# Mutations in a nanobody designed against a CAP domain-containing protein

The target was a CAP domain-containing protein from *Deinococcus pimensis*.

Target sequence: GGVTCPDGRGSAAARPLTSEPRLARAAQAQADFISSSGEVTHDGPDGSTPRDRAAVQGVKQGAVTEIVYLAQRPSVERAVTWWVHSDVHCAILADDRYDHAGVAVRRGPGGTAYVVVLGGPGE

Starting nanobody (both chains numbered sequentially, without an antibody scheme): QVQLVESGGGLVQSGDSLRLSCTASGRISDSIFTGWYRQAPGKRRELVADIISDGRINYADSVKGRFTISRDNTKDTVYLQMNSLKPEDTAVYYCNADSRDVPRDYWGKGTQVTVSS

The predicted pose of the binder on its target:
Amino acid sequence: GGVTCPDGRGSAAARPLTSEPRLARAAQAQADFISSSGEVTHDGPDGSTPRDRAAVQGVKQGAVTEIVYLAQRPSVERAVTWWVHSDVHCAILADDRYDHAGVAVRRGPGGTAYVVVLGGPGE
Amino acid sequence: QVQLVESGGGLVQSGDSLRLSCTASGRISDSIFTGWYRQAPGKRRELVADIISDGRINYADSVKGRFTISRDNTKDTVYLQMNSLKPEDTAVYYCNADSRDVPRDYWGKGTQVTVSS
């Protein structure tokens, strides 16, 4: 199916994202940090970027980006809905440069962190 | 940081009406979710009603037809009109919202609604 974004952009049917375990491990690292600190950020505790974290897991080629959500009450539906209704994040989800992703959800003292790291074949 | 302040709670009789207000320190029109949750003693916090930025409105089955959520963007305020109140509506009512720019939610401190028989 497609994704409809709030800026009026509809999308043709998007290619399904393939699960990628290395990107999931990168997502888990950031979800651990966000859920423990309560800090909503793309910077890791060591200053790493999403690309840096993907590279540590072995993904050194292709486009890499990251979307995050922090909820005080767990809700996958809230995270997905928020991303779809945010112009920037919806554009990422509709962008055909990305064909695989890794997902992580972690509970901690700062809340429940939802992190998706998306990757592409190369741009 | 967004602050949410609820008001309008109190003690009422079964069958009465109350109107709750929640005022945001930021622009409420920038929120993707704006809504009301409640938590009765010994129970989990549950959704009462919300408004999504695409215009959808959701109500819990237990309040549908009795409660109405609305939003005034000029006052950065969301309202919950509660009609035909029942003792089982007794709870602390919490305002919840997010913003378009920061991927997290915010909660108010809550306002107590007590409905006596």

All structures and binding outcomes described here were computed by a structure prediction model, and none was measured experimentally.

## The CDR3 loop

Round 1 introduced P103L into the binder's CDR3, and predicted binding was reduced. Pro103 had rested against target Val40, Val68, Tyr69 and Trp82, with a backbone hydrogen bond to the backbone of target Leu70. With leucine, the nanobody could not be placed confidently on the target. Leucine suits hydrophobic surroundings in general, so its size or shape was the likelier problem.

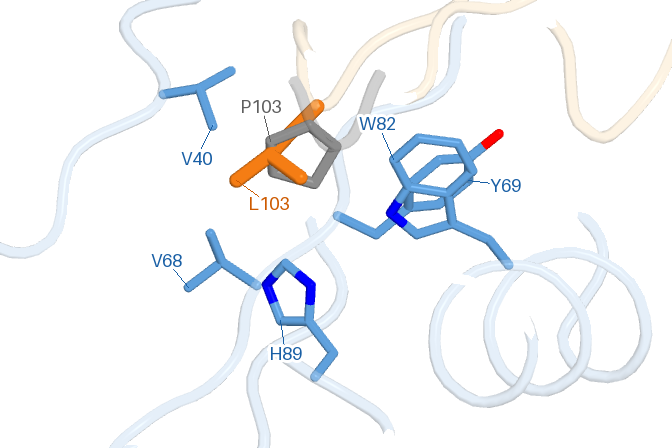
P103L is shown with the old side chain in gray, the new one in orange, and target Val40, Val68, Tyr69 and Trp82 in blue. Dashes in these pictures mark polar contacts in a single prediction; some don't hold up in repeat predictions, and the text doesn't count them.

In round 2, P103V was also predicted to destabilize the complex. No reliable binding arrangement emerged to compare with the proline's contacts. Valine is smaller than leucine but branches next to the backbone, which may have crowded the close approach to target Leu70.

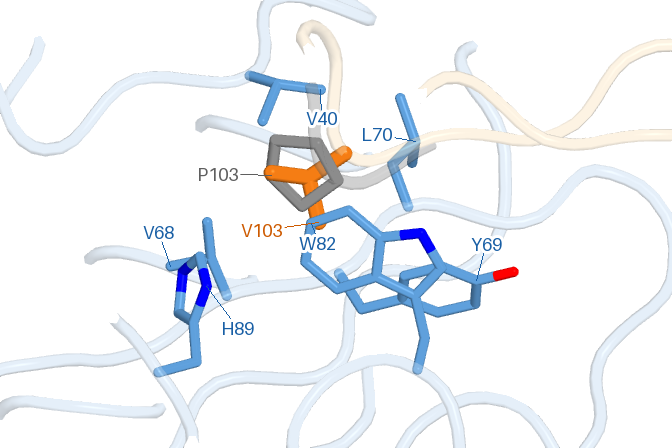
P103V is shown with target Val40, Val68, Tyr69, Leu70 and Trp82.

Round 3 tested the neighboring mutation R104F, which reduced predicted binding. Binder Arg104 had lain against target Val40 and Leu70, as the long hydrocarbon stem of arginine allows. Phenylalanine left the binder's position uncertain, suggesting that hydrophobicity alone could not replace this flexible, charged side chain.

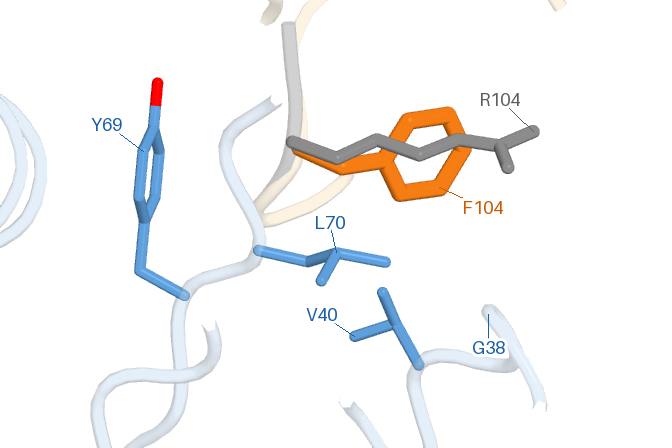
R104F is shown with target Val40, Tyr69 and Leu70.

With R100K in round 4, predicted binding was essentially unchanged, and the mutation was not kept. Binder Arg100 had donated a hydrogen bond to the backbone of target His85, whereas lysine only grazed target Trp82 and Ser86. The positive charge was preserved, and the lost bond appeared to contribute little.

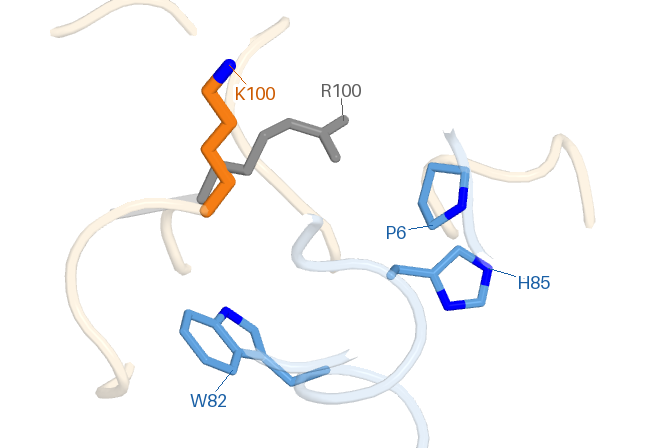
R100K is shown with target Pro6, Trp82 and His85.

R104W, in round 5, was predicted to destabilize the complex. Arginine's contacts with target Val40 and Leu70 gave way to a model with no dependable placement. Like phenylalanine, tryptophan is rigid and uncharged, and either property could have been responsible.

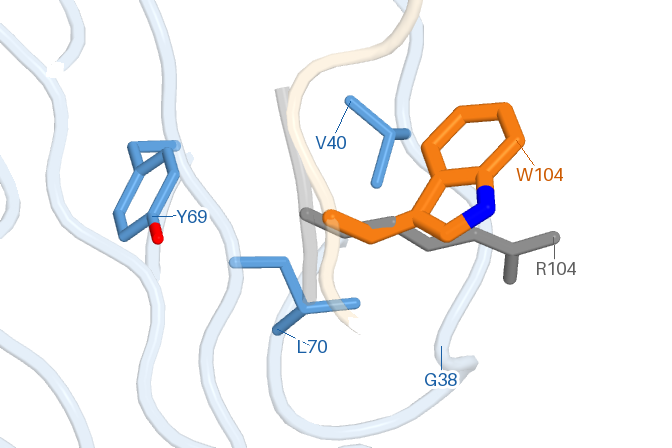
R104W is shown with target Val40, Tyr69 and Leu70.

Round 6 made the CDR3 mutation D101Y, which left predicted binding about the same. Both aspartate and tyrosine made only marginal contact with target Trp82, so the aromatic ring added no real packing. Binder Asp105 lost its hydrogen bond to the backbone of target Gln72, without an evident net cost. The starting sequence remained the best design so far.

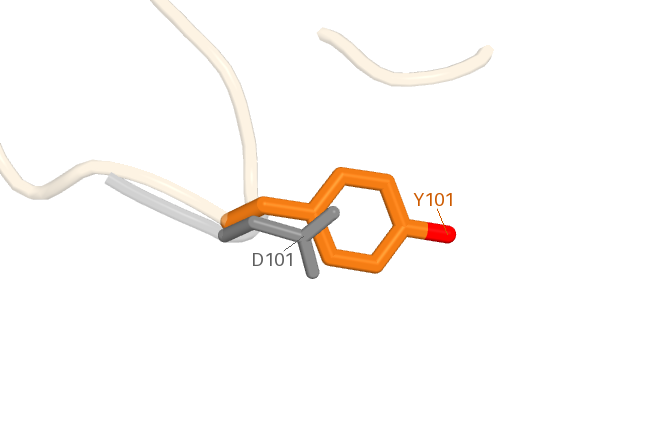
D101Y is shown with no target residue near enough to be drawn.

## Positions along the target helix

In round 7, N96L at the base of CDR3 greatly improved predicted binding. Binder Asn96 had formed a hydrogen bond with Arg78 on the target helix, while leucine made only light contact with that residue. Elsewhere, binder Asp105 gained packing against target Gln72.

These small changes did not fully explain so large an effect. One possibility is that leucine was easier to bury than a polar amide and helped the loop settle. N96L was carried forward in the best design so far.

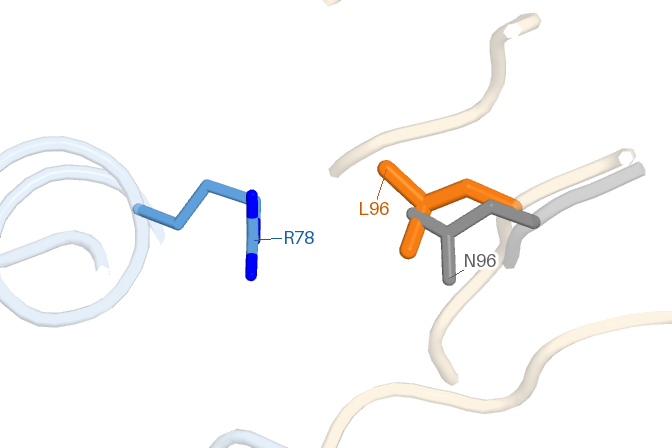
N96L is shown with target Arg78.

Round 8 added D54N in CDR2, with no appreciable change in predicted binding, and aspartate was retained. Binder Asp54 had both touched target His85 and formed a hydrogen bond with it. The similarly shaped asparagine kept only the packing, which suggested that neither the bond nor the negative charge was essential.

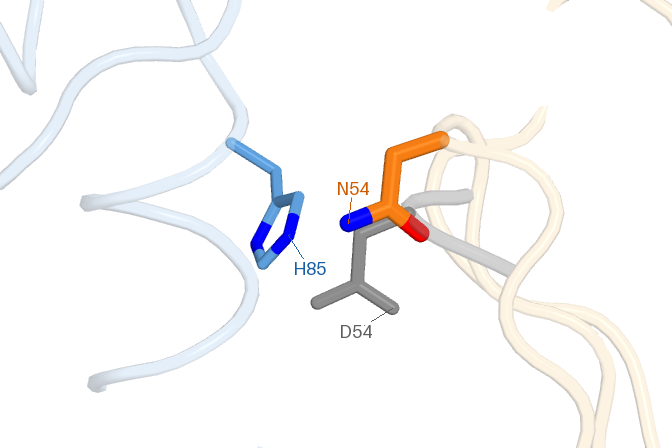
D54N is shown with target His85.

Round 9 repeated R100K, now alongside Leu96, and predicted binding again held steady. In this background, binder Arg100 merely brushed target Trp82, His85, Ser86 and Asp87, and lysine brushed only Trp82. The position seemed peripheral, and the mutation was not adopted.

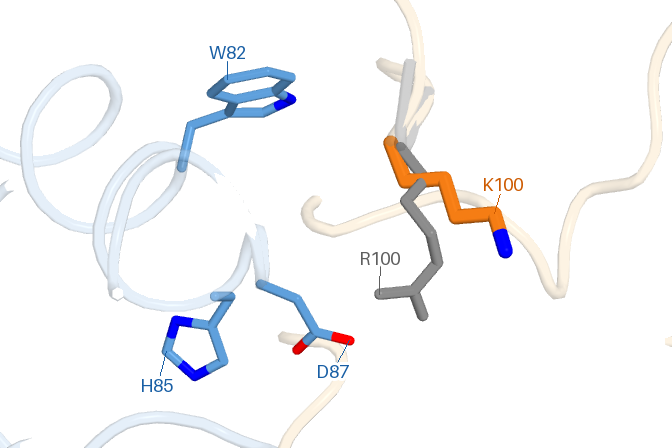
R100K is shown with target Trp82, His85 and Asp87.

## CDR3 and the target strand

P103Y, tested in round 10, was predicted to destabilize the complex severely. Proline had fitted among target Val40, Val68, Tyr69 and Trp82, but the tyrosine variant had no trustworthy bound position. Together with the leucine and valine results, this pointed to limited room where CDR3 met the target strand at Leu70.

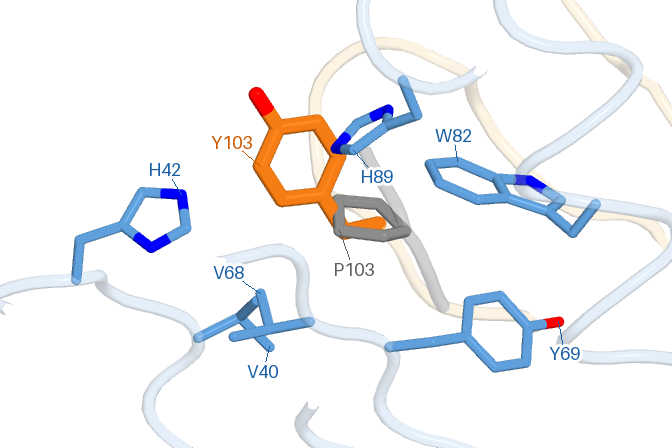
P103Y is shown with target Val40, His42, Val68, Tyr69 and Trp82.

In round 11, D105F sharply reduced predicted binding. In the best design so far, binder Asp105 packed against target Ala71 and Gln72, formed a salt bridge with target Arg78, and made a hydrogen bond to the Gln72 backbone. Its own backbone also paired with that of target Leu70. The variant could not be docked with confidence, plausibly because phenylalanine added bulk while offering neither a charge nor side-chain hydrogen bonds.

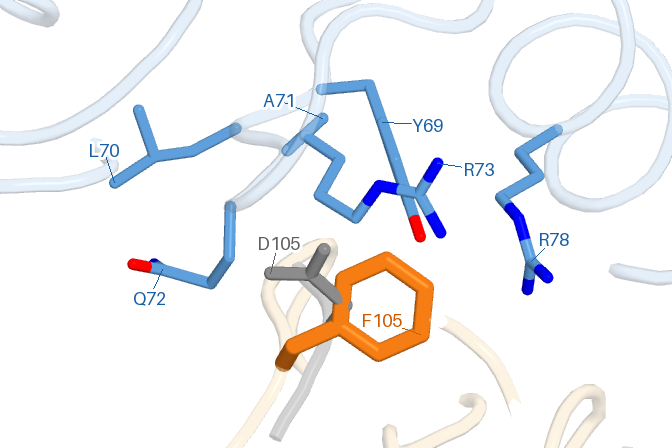
D105F is shown with target Leu70, Ala71, Gln72, Arg73 and Arg78.

Round 12 tested D101L, and predicted binding was effectively unchanged. Leucine, like aspartate and tyrosine before it, scarcely reached target Trp82. Similar results for acidic, aromatic and aliphatic residues suggested that this side chain lay largely outside the interface. Asp101 stayed in the binder.

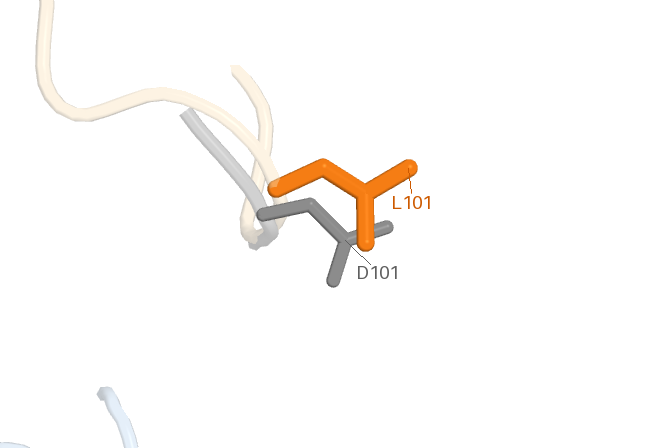
D101L is shown with no target residue close enough to appear.

With R104L in round 13, predicted binding was greatly reduced. Leucine might seem a natural partner for target Val40 and Leu70, which arginine had contacted, yet no credible complex was obtained. An aliphatic side chain apparently could not stand in for arginine's reach or charged tip.

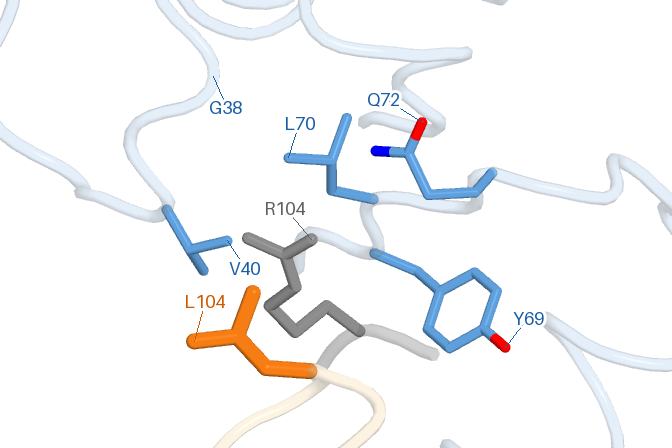
R104L is shown with target Val40, Tyr69, Leu70 and Gln72.

Round 14 introduced R104S, which was predicted to destabilize the complex strongly. Serine is polar but probably too short to cover target Val40 and Leu70 as arginine had. Because the variant's placement was unreliable, no specific new contact could be blamed.

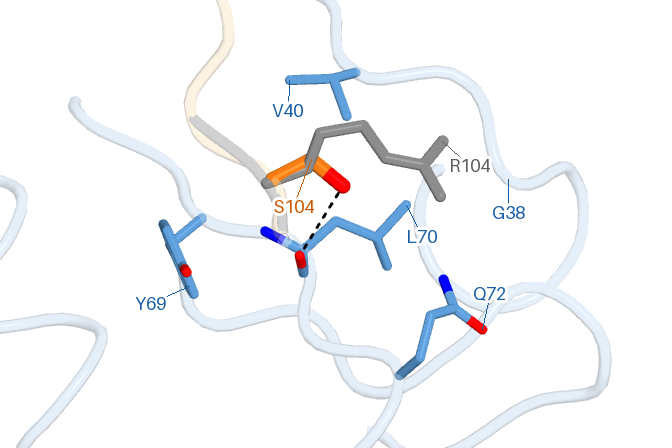
R104S is shown with target Val40, Tyr69, Leu70 and Gln72.

## CDR1 and CDR2 against the helix

In round 15, the CDR1 mutation F33I was predicted to stabilize the complex. Isoleucine lay against the same target helix residues as phenylalanine, Arg78 and Thr81, while binder Asp105 gained a hydrogen bond to the backbone of target Arg73. The smaller side chain may have preserved the hydrophobic contact while letting CDR3 sit more closely. F33I joined N96L in the best design so far.

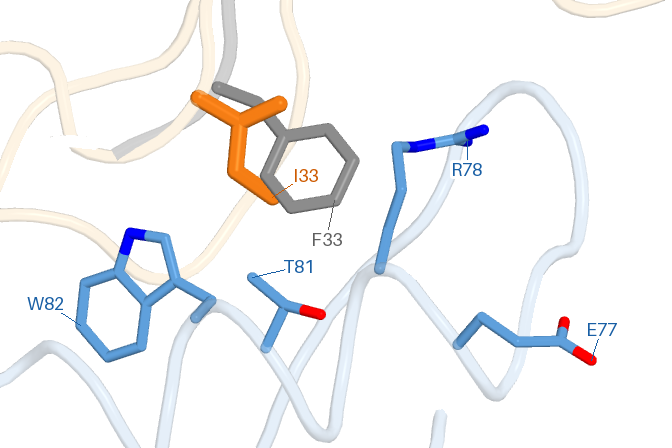
F33I is shown with target Glu77, Arg78, Thr81 and Trp82.

Round 16 made I52M in CDR2, and predicted binding was much reduced. Binder Ile52 had contacted target Thr81 and His85, whereas methionine retained only Thr81. Binder Asp54 also lost its packing and hydrogen bond with His85, and framework Tyr37 lost its hydrogen bond to target Arg78. A new hydrogen bond from binder Asp98 to target Tyr69 did not compensate. The longer, more flexible methionine may have shifted how the binder sat on the helix.

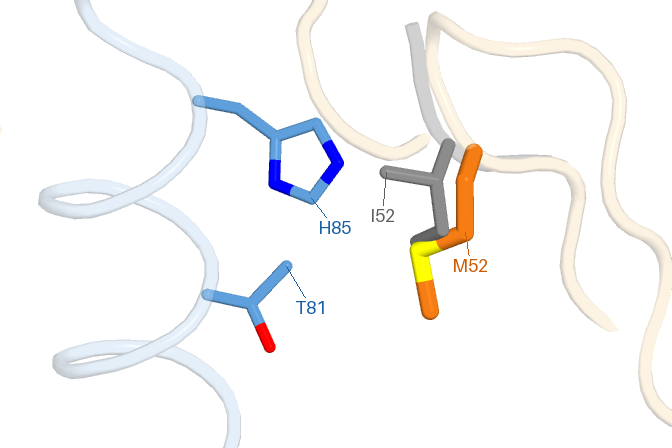
I52M is shown with target Thr81 and His85.

## CDR3 beside the target strand and loops

D105S, in round 17, was predicted to destabilize the complex substantially. Binder Asp105 had packed against target Ala71 and Gln72, bonded to the backbones of Gln72 and Arg73, and paired with the charge of Arg78. Serine yielded no well-defined complex. Since both a small polar residue and a large aromatic one fared badly, the carboxylate itself probably mattered.

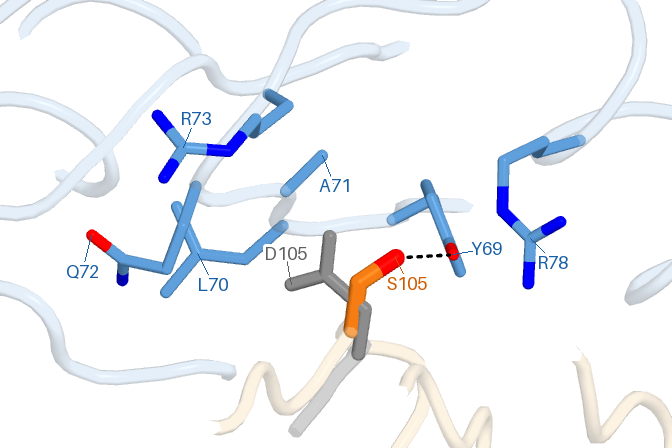
D105S is shown with target Ala71, Gln72, Arg73 and Arg78.

Round 18 reversed a charge with R104D, producing a large reduction in predicted binding. Binder Arg104 had been contacting target Val40, Leu70 and Gln72, and the aspartate variant could not be positioned reliably. The mutation also shortened the side chain, so the effects of charge and reach could not be separated.

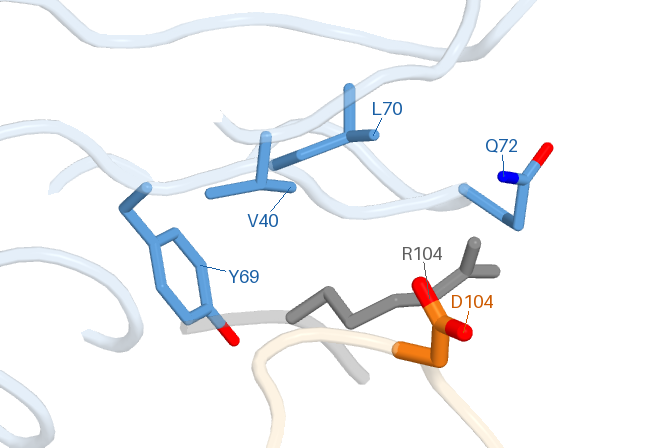
R104D is shown with target Val40, Tyr69, Leu70 and Gln72.

In round 19, P103A left predicted binding roughly unchanged and was not kept. Alanine retained the packing against target Tyr69 and Trp82 and the backbone bond to Leu70, but gave up Val40 and Val68. Binder Val102 picked up contact with target Val40, and binder Arg100 gained a hydrogen bond to the target His85 backbone. The position therefore seemed to need a compact residue more than the proline ring itself.

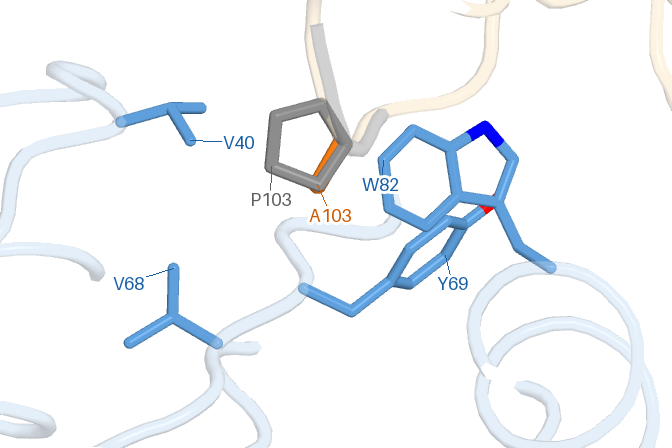
P103A is shown with target Val40, Val68, Tyr69 and Trp82.

## The interface as a whole

The best design overall carried F33I/N96L. Its predicted binding was greatly improved over the start, and its interface was modelled with confidence.

Final sequence: QVQLVESGGGLVQSGDSLRLSCTASGRISDSIITGWYRQAPGKRRELVADIISDGRINYADSVKGRFTISRDNTKDTVYLQMNSLKPEDTAVYYCLADSRDVPRDYWGKGTQVTVSS

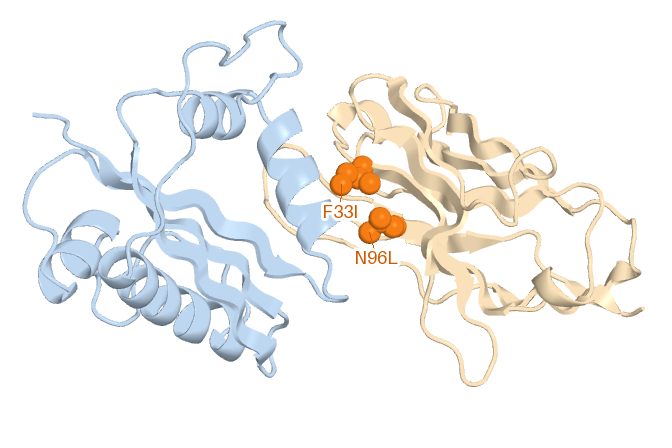
The final complex is shown with the target in pale blue, the binder in pale orange and the F33I/N96L side chains as orange spheres.

The predictions favored a binder whose CDR3 positions 103 to 105 lay along the target strand around Leu70. Position 103 called for compact proline or alanine. At 104, arginine outperformed every replacement tried, and at 105, aspartate engaged target Arg78 and the backbones of Gln72 and Arg73.

Against the target helix, the predictions favored branched aliphatic side chains on the binder: Leu96 beside Arg78, Ile33 against Arg78 and Thr81, and Ile52 against Thr81 and His85. Binder Ile32, Tyr37, Arg45, Asp98, Ser99 and Trp107 also made contacts but were not varied, while positions 54, 100 and 101 accepted the tested mutations without benefit. The changes to avoid, on these predictions, were bulky or branched residues at 103, replacement of Arg104, loss of the carboxylate at 105, and methionine at 52.